Client: What is the starting design, and how does it sit on its target?

Consultant: The target is a DksA/TraR C4-type zinc finger domain-containing protein from the Terrabacteria group: MSSEENEMLDSQFIEHNKQKLHEEQARLLQDMALFKESLKSEVDIDIEEGDPEIIEREKSATILETLEVKLAAIEHALKITDAGQYGICERCGAEIPRERLEVKPEATLCIKCQADVERMLRRGQSPQRTRWHFPEE

The starting design is a 65-residue, three-helix minibinder: SYLLRAGLAYIIDAPDPEATAKRMQRDFESDVRAGLLSDYETRELRKLFDIAELYVRPRREAANQ

In silico complex, binder last:
């Protein structure tokens, strides 16, 4: 059988997903800019008490850090794409399924390796038995 | 914390972050009433929804203009 039967990660798919990554990057940059602009309008929320201002800064930093982590993941996926390695798990070398890349174009780990990384990040936290579990996939 | 970072990332990724956060907050309040959450989960999820409101508010205001 020719490799054409596995064309789900052909050049058209890769180029399509590369465009999706650029679009998501643009949306996140705009999102960050909107949020930063809103902080200028809310500079006065820090006025009442010193403690409330400190708390608001921690919340704002959490938002900005989360957006920056997402941007870095997109930039990393684009770098892997330019290196010709898109769709290959960077940890174990297995192919990343097309259906995973359709949902998460920035994925650079297969499902198993992603789960392993998430398990390591959760180490030291209380076990969760409820719906409050947020897998990256 | 993982719960906070992962929850916020989930909300930001949603097609409608405000609607998603509101749904999650309703589920959270129901779980609290049912006694299904540890003290840790309760504290972190309250922080999450406070932070989520800070994130969604400017988007809401921009949409109203």
């Amino acid at each position: 059988m020719s490799s054409e039967e596995n064309e789900m990660l052909d050049s058209q798919f890769i180029e399509h997903n590369k465009q999706k990554l650029h679009e998501e990057q643009a949306r996140l940059l705009q999102d960050m800019a909107l949020f930063k602009e809103s902080l200028k309008s809310e500079v006065d929320i820090d006025i009442e008490e010193g403690d409330p201002e400190i708390i608001e800064r921690e919340k704002s930093a959490t938002i900005l850090e989360t957006l920056e982590v997402k941007l870095a993941a997109i930039e990393h996926a684009l770098k892997i794409t330019d290196a010709g390695q898109y769709g290959i798990c960077e940890r174990c070398g297995a192919e990343i399924p097309r259906e995973r890349l359709e949902v998460k174009p920035e994925a650079t780990l297969c499902i198993k390796c992603q789960a392993d990384v998430e398990r390591m990040l959760r180490r030291g936290q209380s076990p969760q038995r409820t719906r409050w579990h947020f897998p990256e996939e | 914390s993982y719960l906070l970072r992962a929850g916020l990332a989930y909300i930001i990724d949603a097609p409608d972050p405000e609607a998603t956060a509101k749904r999650m907050q309703r589920d959270f309040e129901s779980d609290v009433r049912a006694g299904l959450l540890s003290d840790y989960e309760t504290r972190e999820l309250r922080k999450l929804f406070d932070i989520a409101e800070l994130y969604v508010r400017p988007r809401r205001e921009a949409a109203n203009q």

Its first and third helices lie against the target's helices, around I63 and K70. All three also surround W132 and F134 in the target's tail. Every structure and effect on binding here comes from computation, not experiment.

Client: What happens with I12L in helix 1, plus Y40F and L45M in helix 3?

Consultant: Computed binding drops sharply, and no reliable pose emerges. Binder I12 originally rests on target T66, L67 and K70, and binder L45 on target W132, while position 40 has no lasting contact. These mild swaps may disturb a close fit, but none is tested alone.

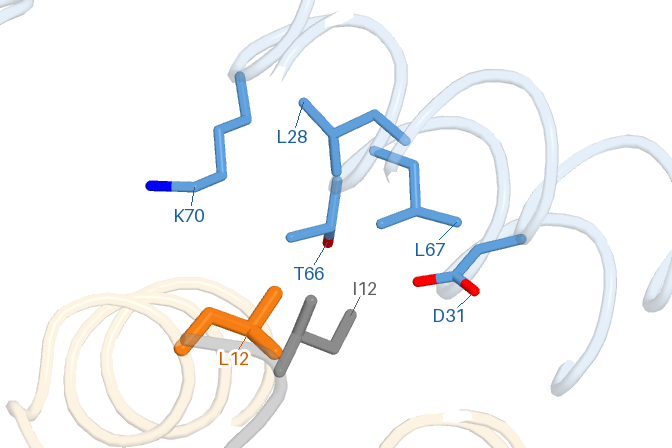
The binder's I12L near target T66, L67 and K70, with the old side chain gray, the new one orange and target residues blue. Throughout, dashed lines are the polar contacts of just the one model drawn; the text counts only contacts that most of the models share.

Client: And A9R, D31L and Y40K, one in each helix?

Consultant: The calculation strongly disfavors them and cannot place the binder with confidence. Binder D31 had a salt bridge to target R131 and a hydrogen bond to W132, and leucine's side chain can make neither. Arginine at binder 9 could also bring positive charge near target K70.

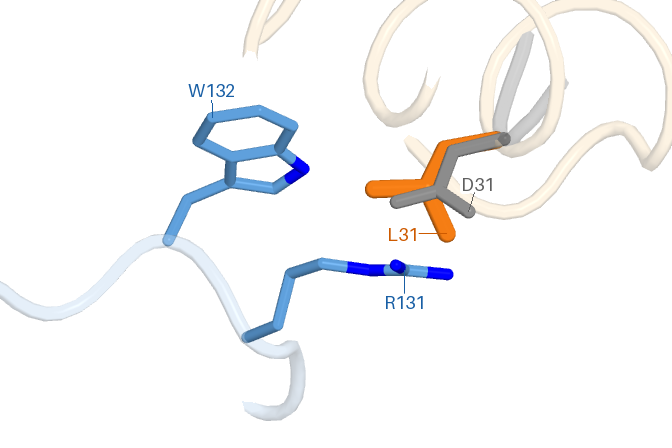
The binder's D31L beside target R131 and W132.

Client: What about D13N in helix 1 with D50Q in helix 3?

Consultant: Computed binding falls steeply, again without a trustworthy pose. Binder D13 pairs with target K70, whereas D50 only grazes target K59. Losing that salt bridge is a plausible cause, though both charges disappear together.

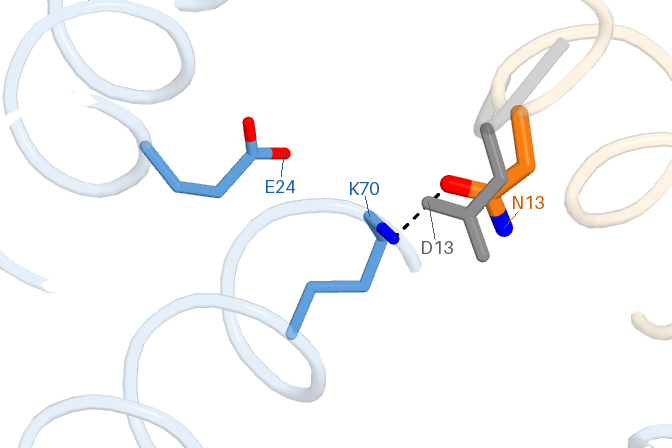
The binder's D13N near target E24 and K70.

Client: How do D27Q and F28L in helix 2 fare with P58E in helix 3?

Consultant: They are favored by the calculation and enter the working design. Binder Q27 and L28 still touch target W132, although position 27 gives up its salt bridge to R131. Binder 58 moves from target S38 to F35, and binder L36 and E41 gain contacts with the tail. Replacing proline may relax helix 3, but the credit belongs to the set.

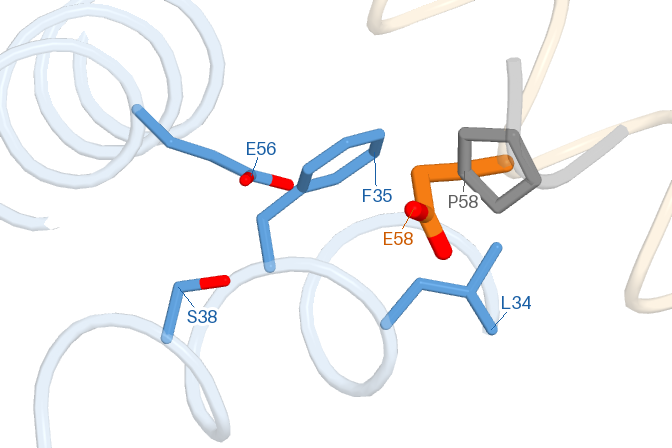
The binder's P58E among target L34, F35, S38 and E56.

Client: What comes of D13Q, Q27T and D31I?

Consultant: Computed binding goes far down, and the binder sits differently. Its position 13 loses target K70, positions 27 and 31 leave target W132, and I31 meets target V103 instead. Removing polar links at both patches may unseat it.

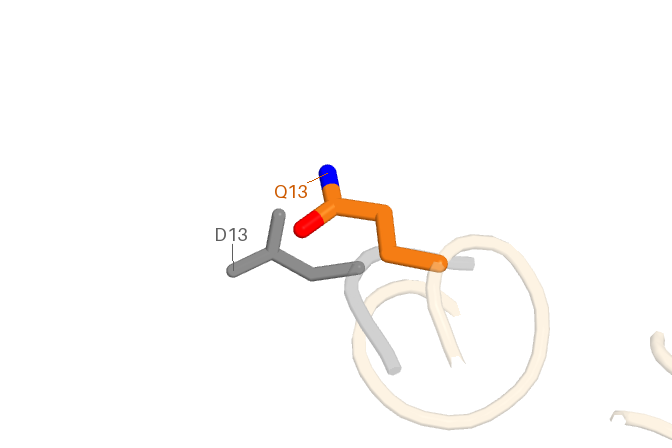
A close-up of the binder's D13Q.

Client: And Y2R in helix 1 with Q27E?

Consultant: The prediction stays about level, so the working design stands. Binder Y2 touches target R122, H133 and F134, while arginine reaches Q125 instead. Binder E27 restores a salt bridge to target R131, which may offset the loss.

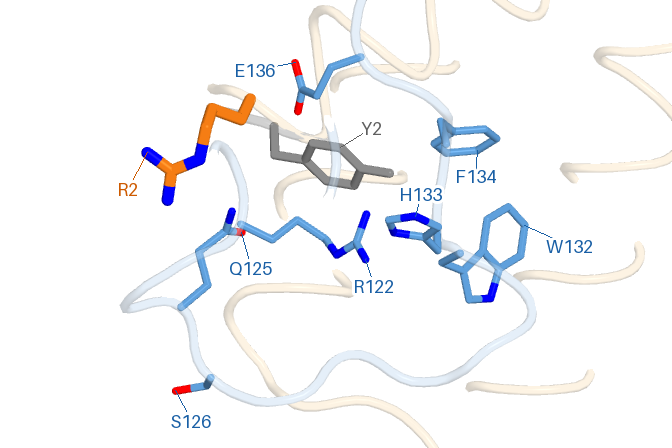
The binder's Y2R near target R122, Q125, H133 and F134.

Client: What do Y10Q in helix 1 and D50P do?

Consultant: They leave computed binding essentially unchanged. Binder 10 trades ring contact with target F134 for a hydrogen bond to the P135 backbone. Binder P50 still only brushes target K59. Since that aspartate seems dispensable, D13N becomes the likelier explanation for the earlier drop with D50Q.

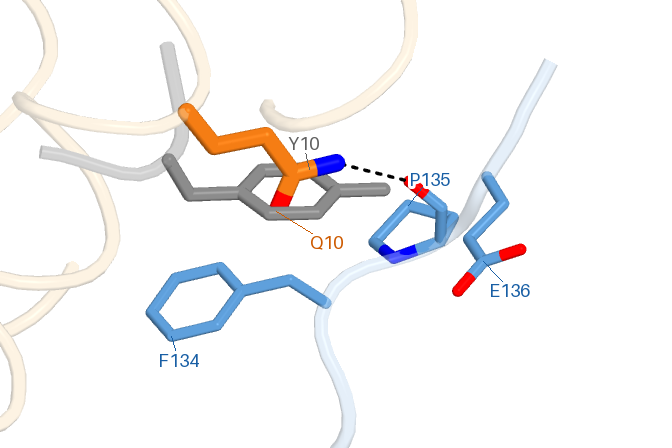
The binder's Y10Q beside target F134, P135 and E136.

Client: How about A6V and L8Y in helix 1, with L37W in the loop before helix 3?

Consultant: This variant is heavily disfavored by the calculation. The pose changes: binder 6 leaves target F134, binder 8 leaves target T62, I63 and T66, and binder 37 moves from target R131 to V103 and K104. Each side chain grows, so crowding is a reasonable guess.

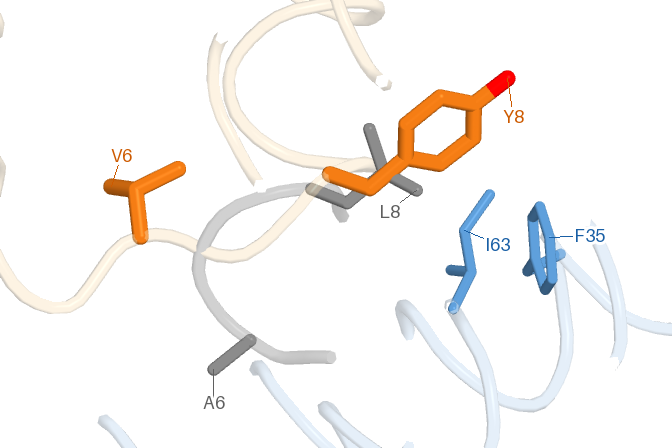
The binder's L8Y and A6V, with target F35 and I63.

Client: And L3F and Y10H in helix 1, with L45E?

Consultant: Computed binding holds roughly steady. Binder F3 lies more fully on target W132 and F134, and H10 keeps F134. Binder E45 pairs with target R131 and hydrogen-bonds to W132, while binder D31 loses its own bond to W132. This edge apparently accepts polar groups.

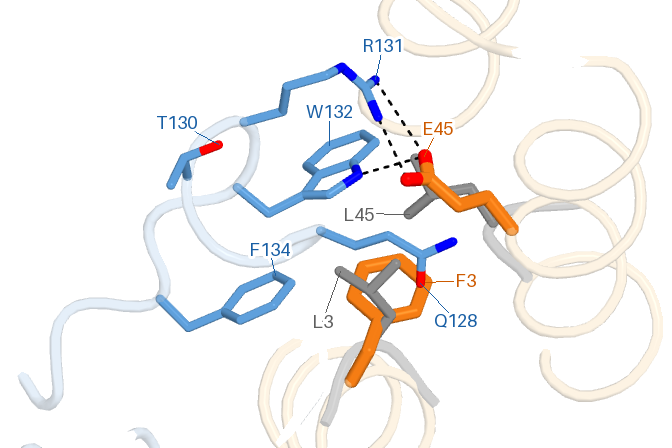
The binder's L3F and L45E around target R131, W132 and F134.

Client: What about A21V in helix 2 with E58K?

Consultant: Computed binding goes up, and both swaps join the working design. Binder K58 keeps the contact with target F35 and adds a salt bridge to E56, which glutamate would tend to repel. That is the likelier explanation, though binder V21, with no lasting target contact, could help indirectly. Binder A9 and I12 also gain backbone hydrogen bonds to target K70 and R27, respectively.

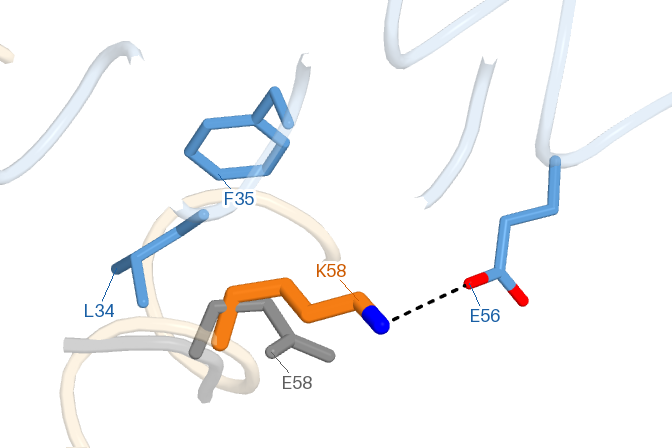
The binder's E58K near target L34, F35 and E56.

Client: What follows from R5N in helix 1 and K58P?

Consultant: The calculation disfavors the pair. Binder P58 touches target L34, giving up both F35 and the E56 salt bridge. Binder 5 has no steady contact either way, which points toward the lysine's value without proving it.

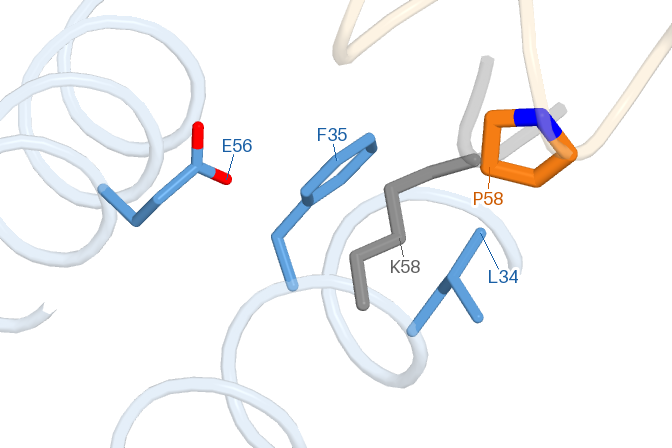
The binder's K58P near target L34, F35 and E56.

Client: And Y10K and D13N, with R59Y in helix 3?

Consultant: Down goes computed binding, by a wide margin. Binder K10 keeps target F134 but loses P135. Binder N13 hydrogen-bonds to target K70 without the charge pairing, and Y59 forfeits the salt bridge to target D31. Losing two ion pairs may outweigh the relief from nearby like charges.

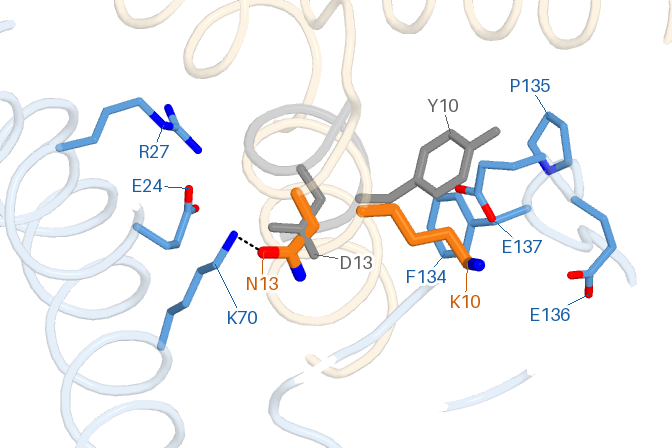
The binder's D13N and Y10K, with target E24, K70, F134 and P135.

Client: How do Q27E and L28F compare?

Consultant: The calculation has no real preference. Both binder positions touch target W132 before and after, so that ring seems to tolerate some variety here.

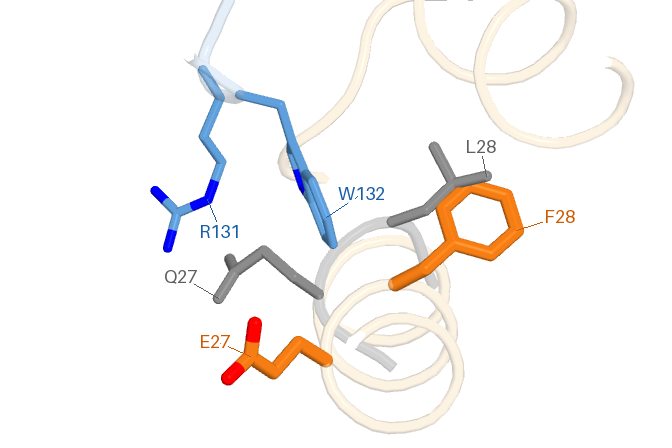
The binder's Q27E and L28F beside target R131 and W132.

Client: What of L8K, M24K and F49L, spread across the three helices?

Consultant: Computed binding declines, and the pose shifts. Binder 8 abandons target T62, I63 and T66, binder 24 loses target W132 and F134, and binder 49 loses W132. Charged lysines probably suit these nonpolar contacts poorly, and leucine offers less surface than phenylalanine.

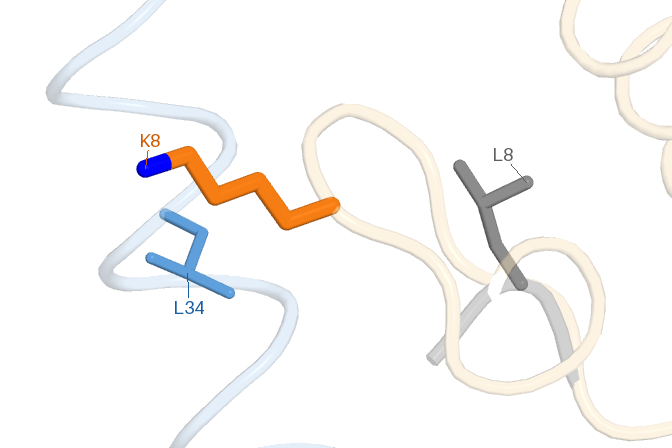
The binder's L8K, with target L34.

Client: And Y40K with A62D, both in helix 3?

Consultant: There is little change in computed binding. Binder K40 just skims target Q128, and D62 touches target L34 as alanine does. Both look peripheral, suggesting that the earlier drop involving Y40K comes from A9R or D31L.

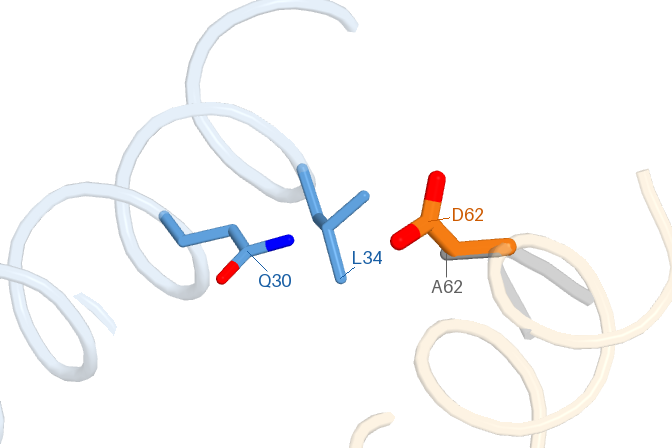
The binder's A62D near target Q30 and L34.

Client: What happens with Q27Y and L28N, plus L54N in helix 3?

Consultant: They are strongly disfavored by the calculation. The binder adopts another pose, with positions 27 and 28 off target W132, and position 54 off target E56, K59 and I63. Small, polar asparagines probably cannot replace the leucines' nonpolar surface, though the tyrosine may contribute too.

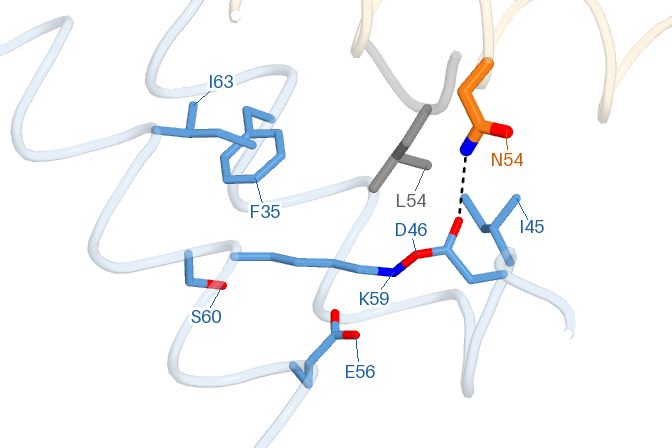
The binder's L54N near target E56, K59 and I63.

Client: How about A9L and Y10F, with Y55W in helix 3?

Consultant: Computed binding goes down. Binder L9 touches target T66 and K70 but lacks the backbone hydrogen bond to K70, while F10 keeps target F134 and P135. Binder W55 retains target F35 and I63 but loses tyrosine's hydrogen bonds to target R27 and D31. Extra bulk seems a poor trade for those bonds.

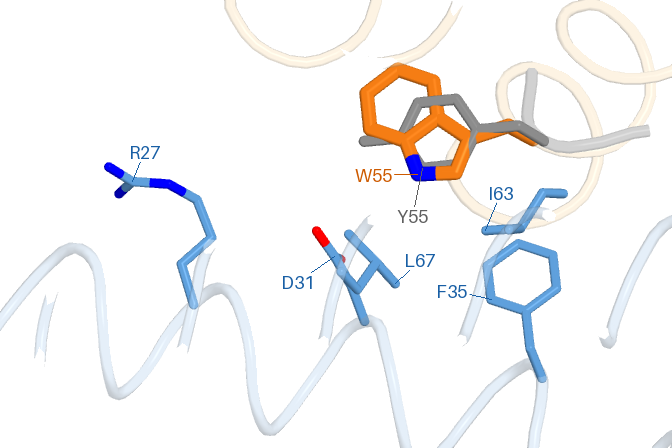
The binder's Y55W among target R27, D31, F35 and I63.

Client: Which design comes out best overall?

Consultant: The one carrying A21V, D27Q, F28L and P58K, whose computed binding is far above the start's and whose interface is confidently predicted: SYLLRAGLAYIIDAPDPEATVKRMQRQLESDVRAGLLSDYETRELRKLFDIAELYVRKRREAANQ

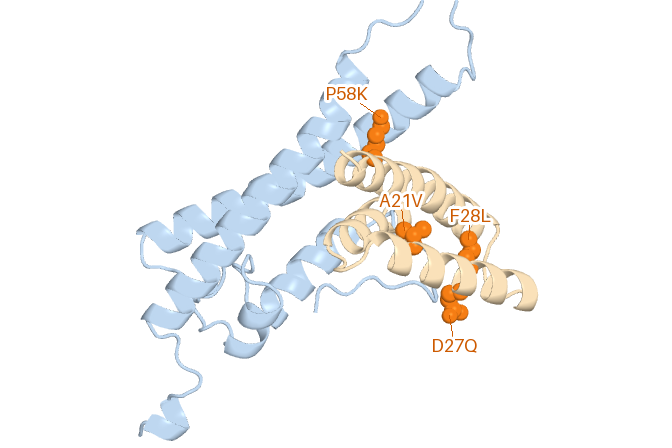
The final complex, with the target pale blue, the binder pale orange and side chains that differ from the start as orange spheres.

Client: So what does this target want from a binder?

Consultant: The predictions favor holding two patches at once, though grouped swaps leave each residue's role an inference. Against the target's helices, they favor nonpolar binder L8, I12, I51 and L54, with Y55 supplying both a ring and hydrogen bonds. They also favor complementary charges: binder D13 for target K70, binder K58 for target E56, and binder R59 for target D31.

Around target W132 and F134, they favor a small binder residue at 6, nonpolar ones at 24, 28 and 49, and aspartate at 31. Binder positions 10, 27, 40, 45, 50 and 62 allow some variety. The predictions argue against neutralizing binder D13, making binder D31 hydrophobic, returning proline to 58, enlarging 6, 8 or 9, and putting polar side chains into the central nonpolar contacts.